Target, a HEAT repeat-containing protein from Lentzea: MHRTEDRIALLRQALRSPDVWQVSAALAYVAEKLEPEHRAALVPDLVELCASPLWASDAREVLERI

Starting binder, a 125-residue nanobody: DVQLVESGGGLVQPGGSLRLSCAASGFTGDAALMGWFRQAPGKEREFIGAITWLAGTTYYAVSEKGRFTISRDNSKNTLYLQMNSLRPEDTAVYYCAAQEAFDDEDGDFSYRIYWGQGTLVTVSS

Modelled complex:
């Protein structure tokens, strides 16, 4: 009964990672696979990524889908 | 399964240009980051650059900035590497890589990286 919370925790960890592969996979997962009602839990992390030159445009696109 | 097929490699003179292609098939729509790597004889595989899935933002290894350009054609599921001002030290097998995000057996977020077979670029006079 904690599967959604576990996925959110893993996604949060990946979005905060210095590893570009983890960040990119997490962004794609949030945009394409995560249920829309759960995306709000990641807003703080997505806002943080808006400061990244590499991820800012992708993070803003995910935020617009929330 | 995702398959990546590189093409466009060959023999080119120093100072020349070459465009590599990476055609993706079996794609499920979950690819996140696509990129180019190369491996010269006797050396470790080296990252060249990548392009993000949603926004198409490019990112390059510092040493390759300015000579190589990554682009994609969304209608053909194809990634490109434009190489200009080629030098003999650019001789290598060039590999395309792509990432797929998925739910693992426990329903948790996970990802996998796929590699193409490589295409040989030889820069020699």
């Amino acid at each position: 009964m904690h599967r959604t919370e576990d996925r959110i925790a893993l996604l949060r960890q990946a979005l905060r990672s210095p590893d570009v592969w983890q960040v990119s996979a997490a962004l794609a997962y949030v945009a394409e696979k995560l249920e829309p009602e759960h995306r709000a839990a990641l807003v703080p992390d997505l806002v943080e990524l808006c400061a990244s030159p590499l991820w800012a445009s992708d993070a803003r696109e995910v935020l617009e889908r929330i | 399964d995702v398959q990546l097929v590189e093409s466009g490699g060959g023999l080119v003179q120093p100072g020349g240009s070459l465009r590599l292609s990476c055609a993706a098939s079996g794609f499920t729509g979950d690819a996140a980051l696509m990129g180019w790597f190369r491996q010269a004889p006797g050396k470790e595989r080296e990252f060249i650059g990548a392009i993000t899935w949603l926004a198409g933002t490019t990112y390059y290894a510092v040493s390759e900035k300015g000579r190589f350009t990554i682009s994609r054609d969304n209608s053909k599921n194809t990634l490109y590497l434009q190489m200009n001002s080629l030098r003999p030290e650019d001789t290598a097998v060039y590999y395309c890589a792509a990432q797929e995000a998925f739910d693992d057996e426990d329903g948790d977020f996970s990802y996998r990286i796929y590699w193409g077979q490589g295409t040989l670029v030889t820069v020699s006079s």

The site is mostly helical. The binder's CDR3 lies across target L10, L11, A14, A25, A26 and Y29, several binder side chains surround target W21, and CDR2 meets target D58. Numbering is sequential along each chain and follows no antibody scheme. Nothing here is measured in the lab: the structures and the effect of every edit are computed predictions. Each step modifies the template, the best design so far, and is compared with it.

Step 1 combines T52K in CDR2 with Y111N in CDR3. T52 rests against target W55 and hydrogen-bonds to D58, while Y111 covers target W21, Q22 and A25. The predicted interface is plausibly far less stable. The variant has no reliable pose, so its contacts cannot tell us which edit is responsible.

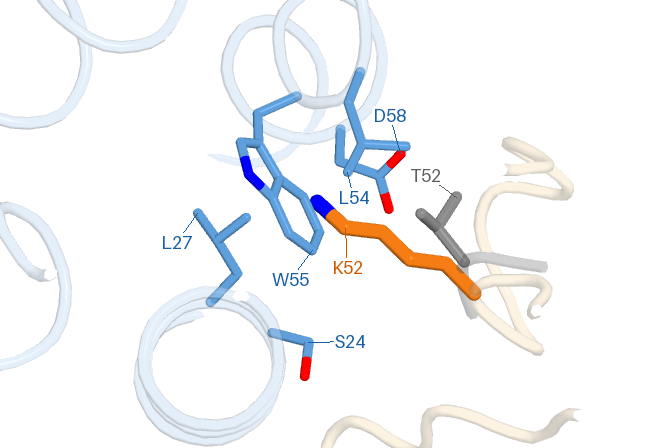
T52K laid onto the template's pose near target W55 and D58, with the old side chain gray, the new one orange and target residues blue. Each close-up shows one of several predicted models, with close polar atoms joined by dashes; the discussion ignores those that don't recur across predictions.

Step 2 makes T57A and Y111A. T57, in CDR2, only grazes target L54, S57 and D58, whereas Y111 lies on target W21, Q22 and A25. The prediction is a loss of affinity, again without a dependable pose. Removing the ring seems the likelier cause, but the edits are not separated.

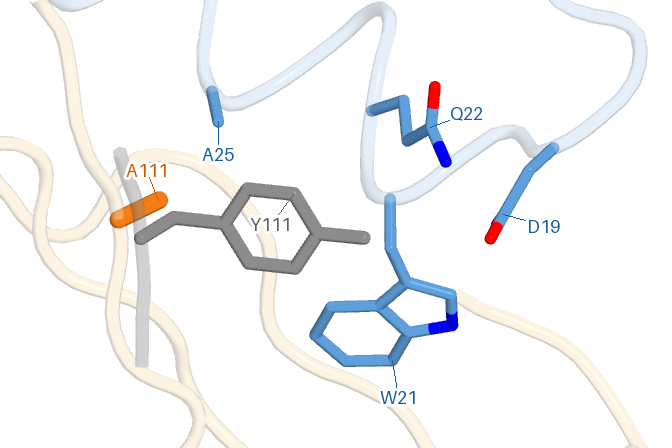
Y111A beside target D19, W21, Q22 and A25.

Step 3 is Q99E, in CDR3. Q99 sits against target W21 and A25, hydrogen-bonding to their backbones and to S24. Incorporating Q99E is predicted to boost affinity, and the variant becomes the template. Glutamate keeps the packing and the bonds to S24 and A25 but loses the bond to W21, and binder Y111 also leaves that tryptophan. These contacts do not explain the gain.

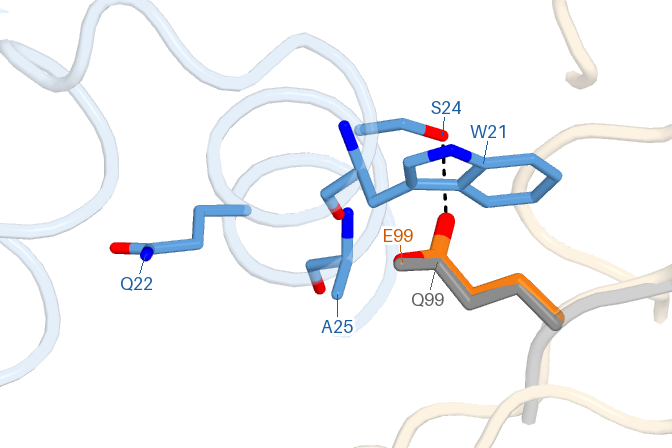
Q99E beside target W21, S24 and A25.

Step 4 makes Y111V alone, replacing a tyrosine that now touches target Q22 and A25. This edit is expected to lower affinity for the target. Valine reaches only A25, and binder A97 loses contact with target W21. A short, branched side chain probably cannot cover the surface that the ring spans.

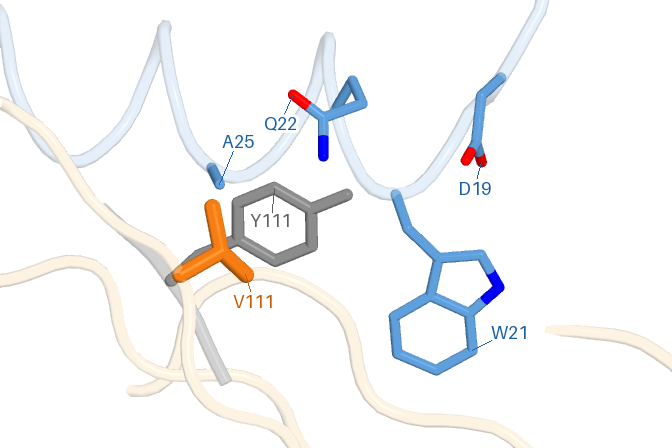
Y111V beside target W21, Q22 and A25.

Step 5 brings together W53N, E99D and I113Y. W53, in CDR2, touches target A28, A31 and E32; E99 bonds to target S24 and A25; I113, in CDR3, leans on target W21. The modelled interface is plausibly less stable. N53 has no lasting contact, and the shorter D99 touches only W21. Y113 stays on W21 and bonds to target D19, and Y111 bonds to target Q22, but these additions apparently fail to offset the losses.

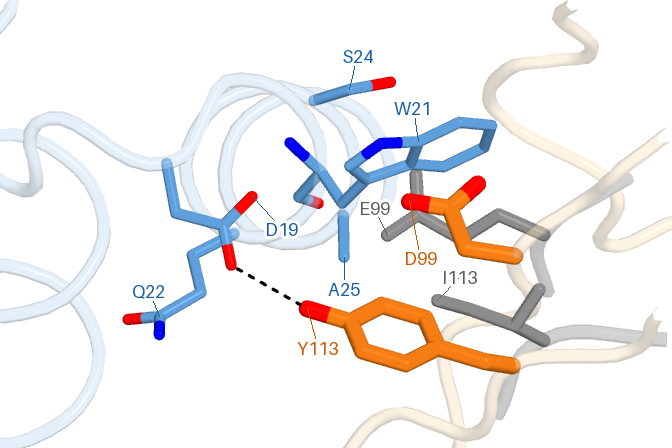
E99D and I113Y near target D19, W21, S24 and A25.

Step 6 pairs T52Y with F109W. T52 contacts target W55 and D58, and F109, in CDR3, nestles among target L10, L11, A14, A25, A26 and Y29. The variant shows a large predicted loss of affinity. Y52 trades the D58 hydrogen bond for one to the backbone of target A28. W109 reaches target R7, but it and binder D108 both leave L10. Either larger side chain may fit its site poorly.

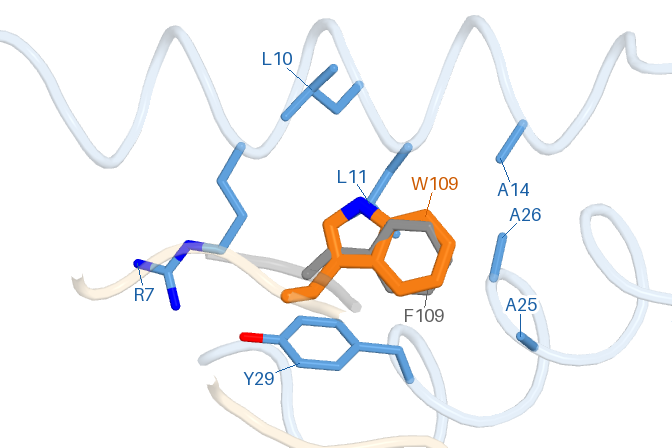
F109W among target R7, L10, L11, A14, A25, A26 and Y29.

Step 7 makes G107F and F109Y in CDR3. G107 skims target R7 and Y29, next to the hydrophobic patch occupied by F109. Incorporating both is predicted to reduce affinity. F107 settles on R7 and Y29, while Y109 shifts toward target Q22 and abandons L11, A25, A26 and Y29. Binder D103 also loses its bond to Y29. The hydroxyl may be unwelcome in the patch, or the added ring may displace the loop.

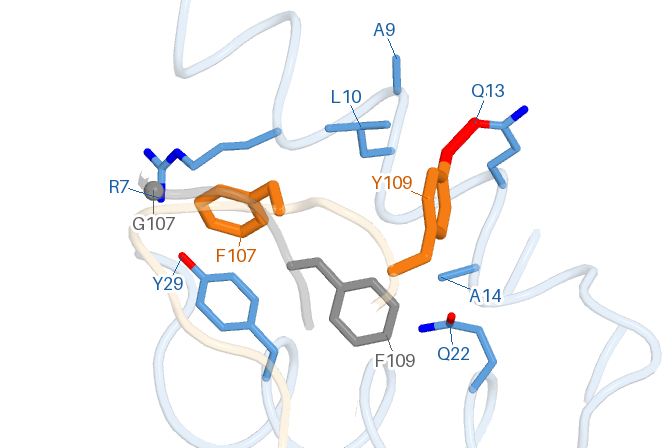
F109Y and G107F near target R7, L10, A14, Q22 and Y29, with the old binder laid onto the new pose.

Step 8 introduces Y59N and E99Y. Y59, in CDR2, touches target V20 and L54, and E99 sits at target W21, S24 and A25. The pair is expected to lower affinity sharply, and no trustworthy pose emerges. Crowding at 99 and lost aromatic packing at 59 are both possible, but there are no contacts to judge by.

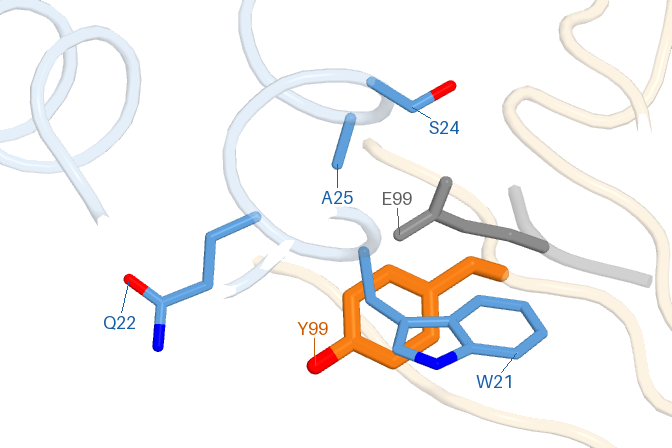
E99Y beside target W21, S24 and A25.

Step 9 makes F102I and Y111L in CDR3. F102 brushes target Y29 and K33, and Y111 rests on target Q22 and A25. The computed interface is plausibly less stable. Both replacements keep the same partners, and E99 adds packing against target S24, so the contacts leave the decline unexplained.

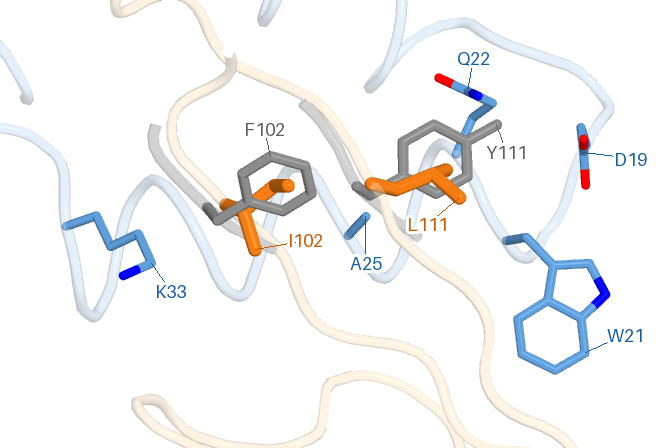
Y111L and F102I with target Q22, A25 and K33.

Step 10 combines A98M and D103T, also in CDR3. A98 is at the fringe of target W21, and D103 touches and hydrogen-bonds to target Y29. The prediction is a gain in affinity, and both edits enter the template. T103 preserves both interactions with Y29, while M98 has no steady target partner. Binder L54 moves from target E61 to A31, and E99 loses its bond to target A25. A neutral hydroxyl may suit position 103 better than a charge, though neither edit can be credited alone.

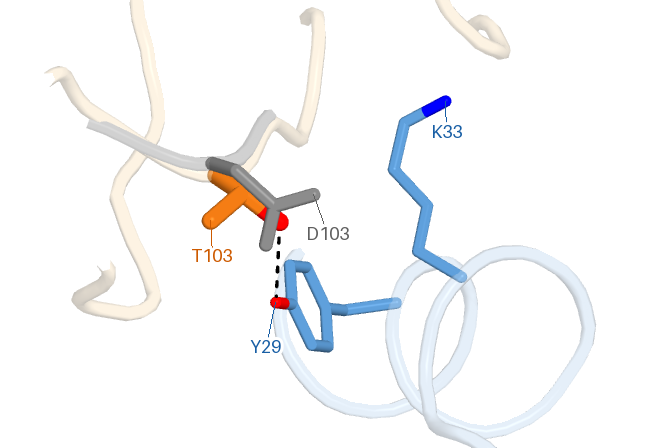
D103T beside target Y29 and K33.

Step 11 makes L33M and T103M. L33, in CDR1, lies against target V20, W21 and S24, with a backbone bond to S24, and T103 bonds to target Y29. Incorporating the two is predicted to leave affinity about the same, so neither is kept. M33 reproduces the leucine's contacts. M103 gives up the hydrogen bond but extends to target R7 and L11. New packing, along with shifting bonds elsewhere in CDR3, may balance the loss.

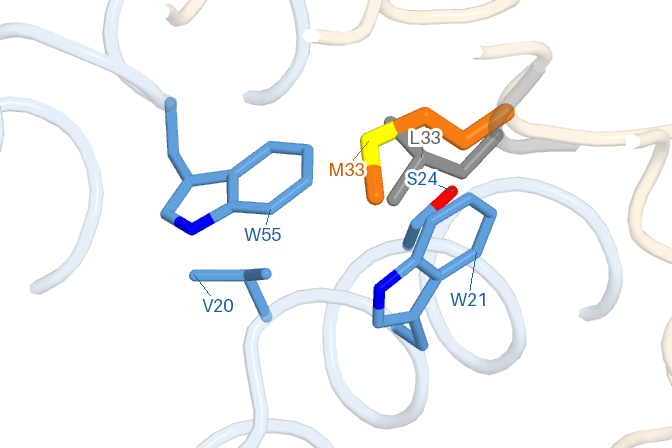
L33M beside target V20, W21 and S24.

Step 12 edits CDR1 with D30V and A31P. D30 lies against target E32, a like charge, and binder A31 has no consistent contact. The edits are expected to raise affinity, and both are carried forward. V30 fits against target A28, E32 and K33, and P31 just reaches A28. Relief of charge repulsion is a reasonable explanation, although proline may also help by stiffening the loop.

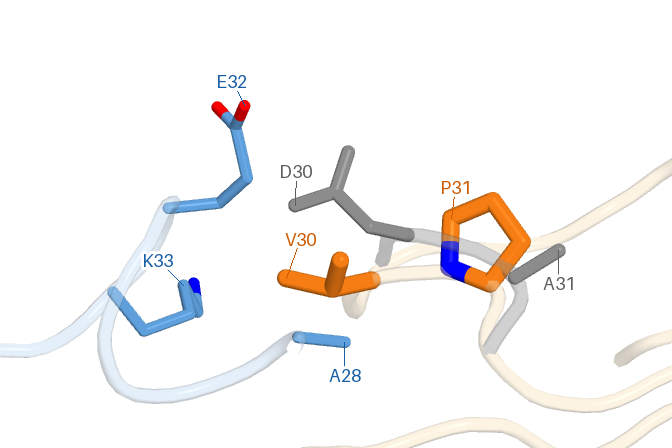
D30V and A31P near target A28, E32 and K33.

Step 13 is V30I, enlarging the valine that touches target A28, E32 and K33. The predicted interface is plausibly as stable as before, and the template keeps valine. Isoleucine adds target Y29, and E99 regains its bond to target A25. Valine may already supply what this position needs.

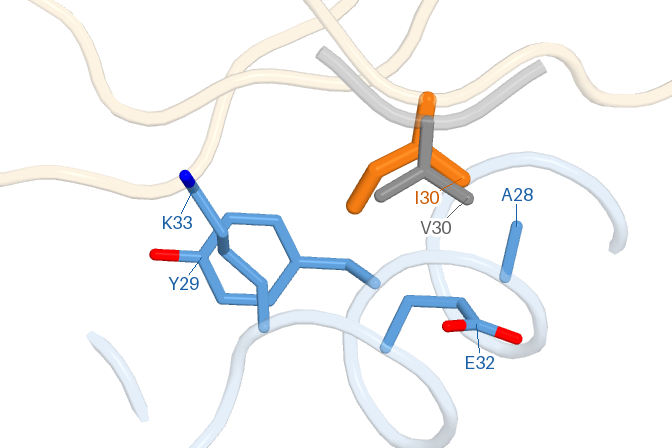
V30I beside target A28, Y29, E32 and K33.

Step 14 makes T57Y, M98A and D108Q. T57 lightly meets target L54, S57 and D58, M98 has no regular partner, and D108, in CDR3, touches target L10. The variant gains predicted affinity and becomes the template. Y57 lies against target L54, Q108 keeps L10 and bonds to the backbone of target R7, and the restored A98 makes no steady contact. Binder L33 loses target V20. Either new interaction could account for the gain.

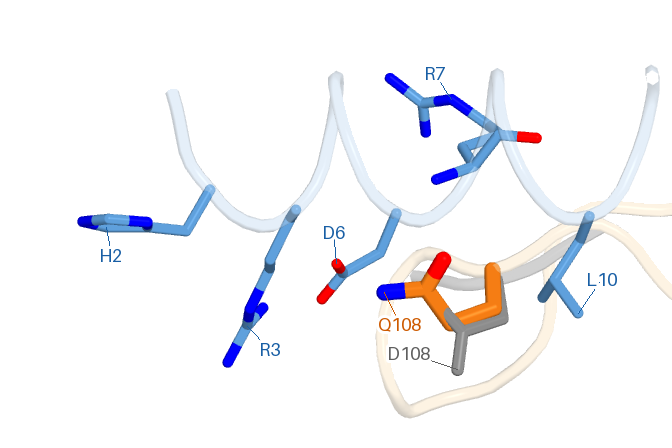
D108Q near target R3, D6, R7 and L10.

Step 15 is A55G, in CDR2. A55 touches target S57 and D58 and bonds to D58 through its backbone. Incorporating A55G is predicted not to alter affinity appreciably, and alanine stays. Glycine loses the packing but retains the bond, which suggests that the backbone matters more here than the methyl group.

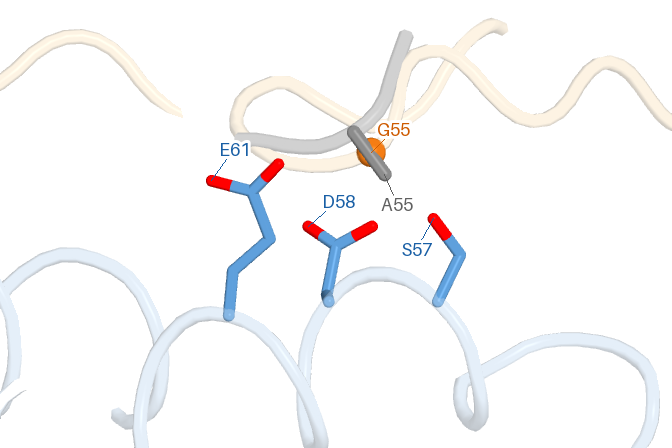
A55G beside target S57, D58 and E61.

Step 16 makes L54T in the binder's CDR2. This leucine contacts target L27, A31 and D58, and it too bonds to D58 through its backbone. The edit is expected to leave affinity essentially intact, and the template is unchanged. Threonine exchanges L27 and A31 for target E61 while holding the bond, so again the backbone may be what counts.

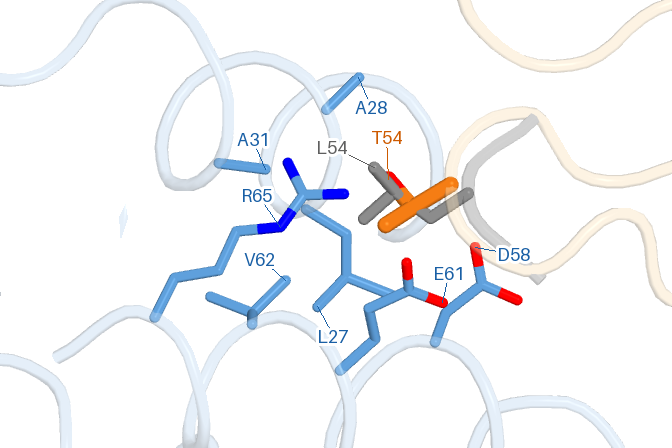
L54T among target L27, A31, D58 and E61.

Step 17 pairs A101F with F109M in CDR3. A101 sits against target A25 and Y29, and F109 spans the hydrophobic patch. The modelled interface is plausibly much less stable. F101 adds target A28 and K33, but M109 loses target L10, L11 and A14, and the hydrogen bonds from binder T103 and G107 disappear. Methionine may underfill the patch, the ring at 101 may push its neighbours aside, or both.

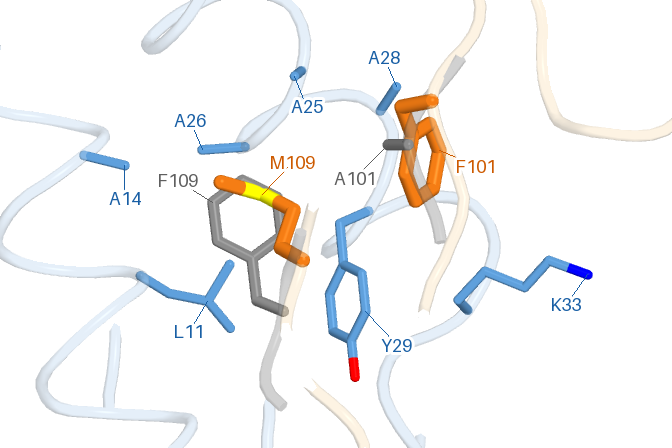
F109M and A101F among target L11, A14, A25, A28, Y29 and K33.

The best design overall is the template from step 14: DVQLVESGGGLVQPGGSLRLSCAASGFTGVPALMGWFRQAPGKEREFIGAITWLAGYTYYAVSEKGRFTISRDNSKNTLYLQMNSLRPEDTAVYYCAAEEAFTDEDGQFSYRIYWGQGTLVTVSS

It carries D30V, A31P, T57Y, Q99E, D103T and D108Q. Its interface is confidently modelled, and its predicted binding is far better than that of the starting design.

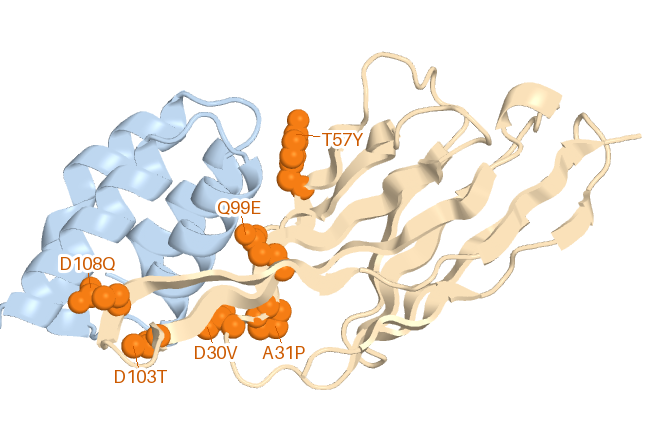
The whole final complex, with the target pale blue, the binder pale orange and the side chains that differ from the start as orange spheres.

For this target, the predictions favor a hydrophobic centre supported by hydrogen bonds. In the binder's CDR3, that means phenylalanine at 109 on the patch between target L10 and Y29, tyrosine at 111 over target Q22 and A25, and glutamate at 99 reaching target S24. Binder L33, F37 and I113 enclose target W21. In CDR2, the small T52 and the backbone at 54 and 55 bond to target D58, and those last two positions tolerate the smaller side chains tried.

Around this centre, the favored designs have valine or isoleucine at 30, proline at 31, tyrosine at 57, and neutral residues at 103 and 108, though most of these arrive in combination. The predictions argue against shortening Y111. With less certainty, because the edits come in groups, they also disfavor replacing F109, placing bulky residues at 52 or 101, using aspartate or tyrosine at 99, and leaving a negative charge at 30 beside target E32.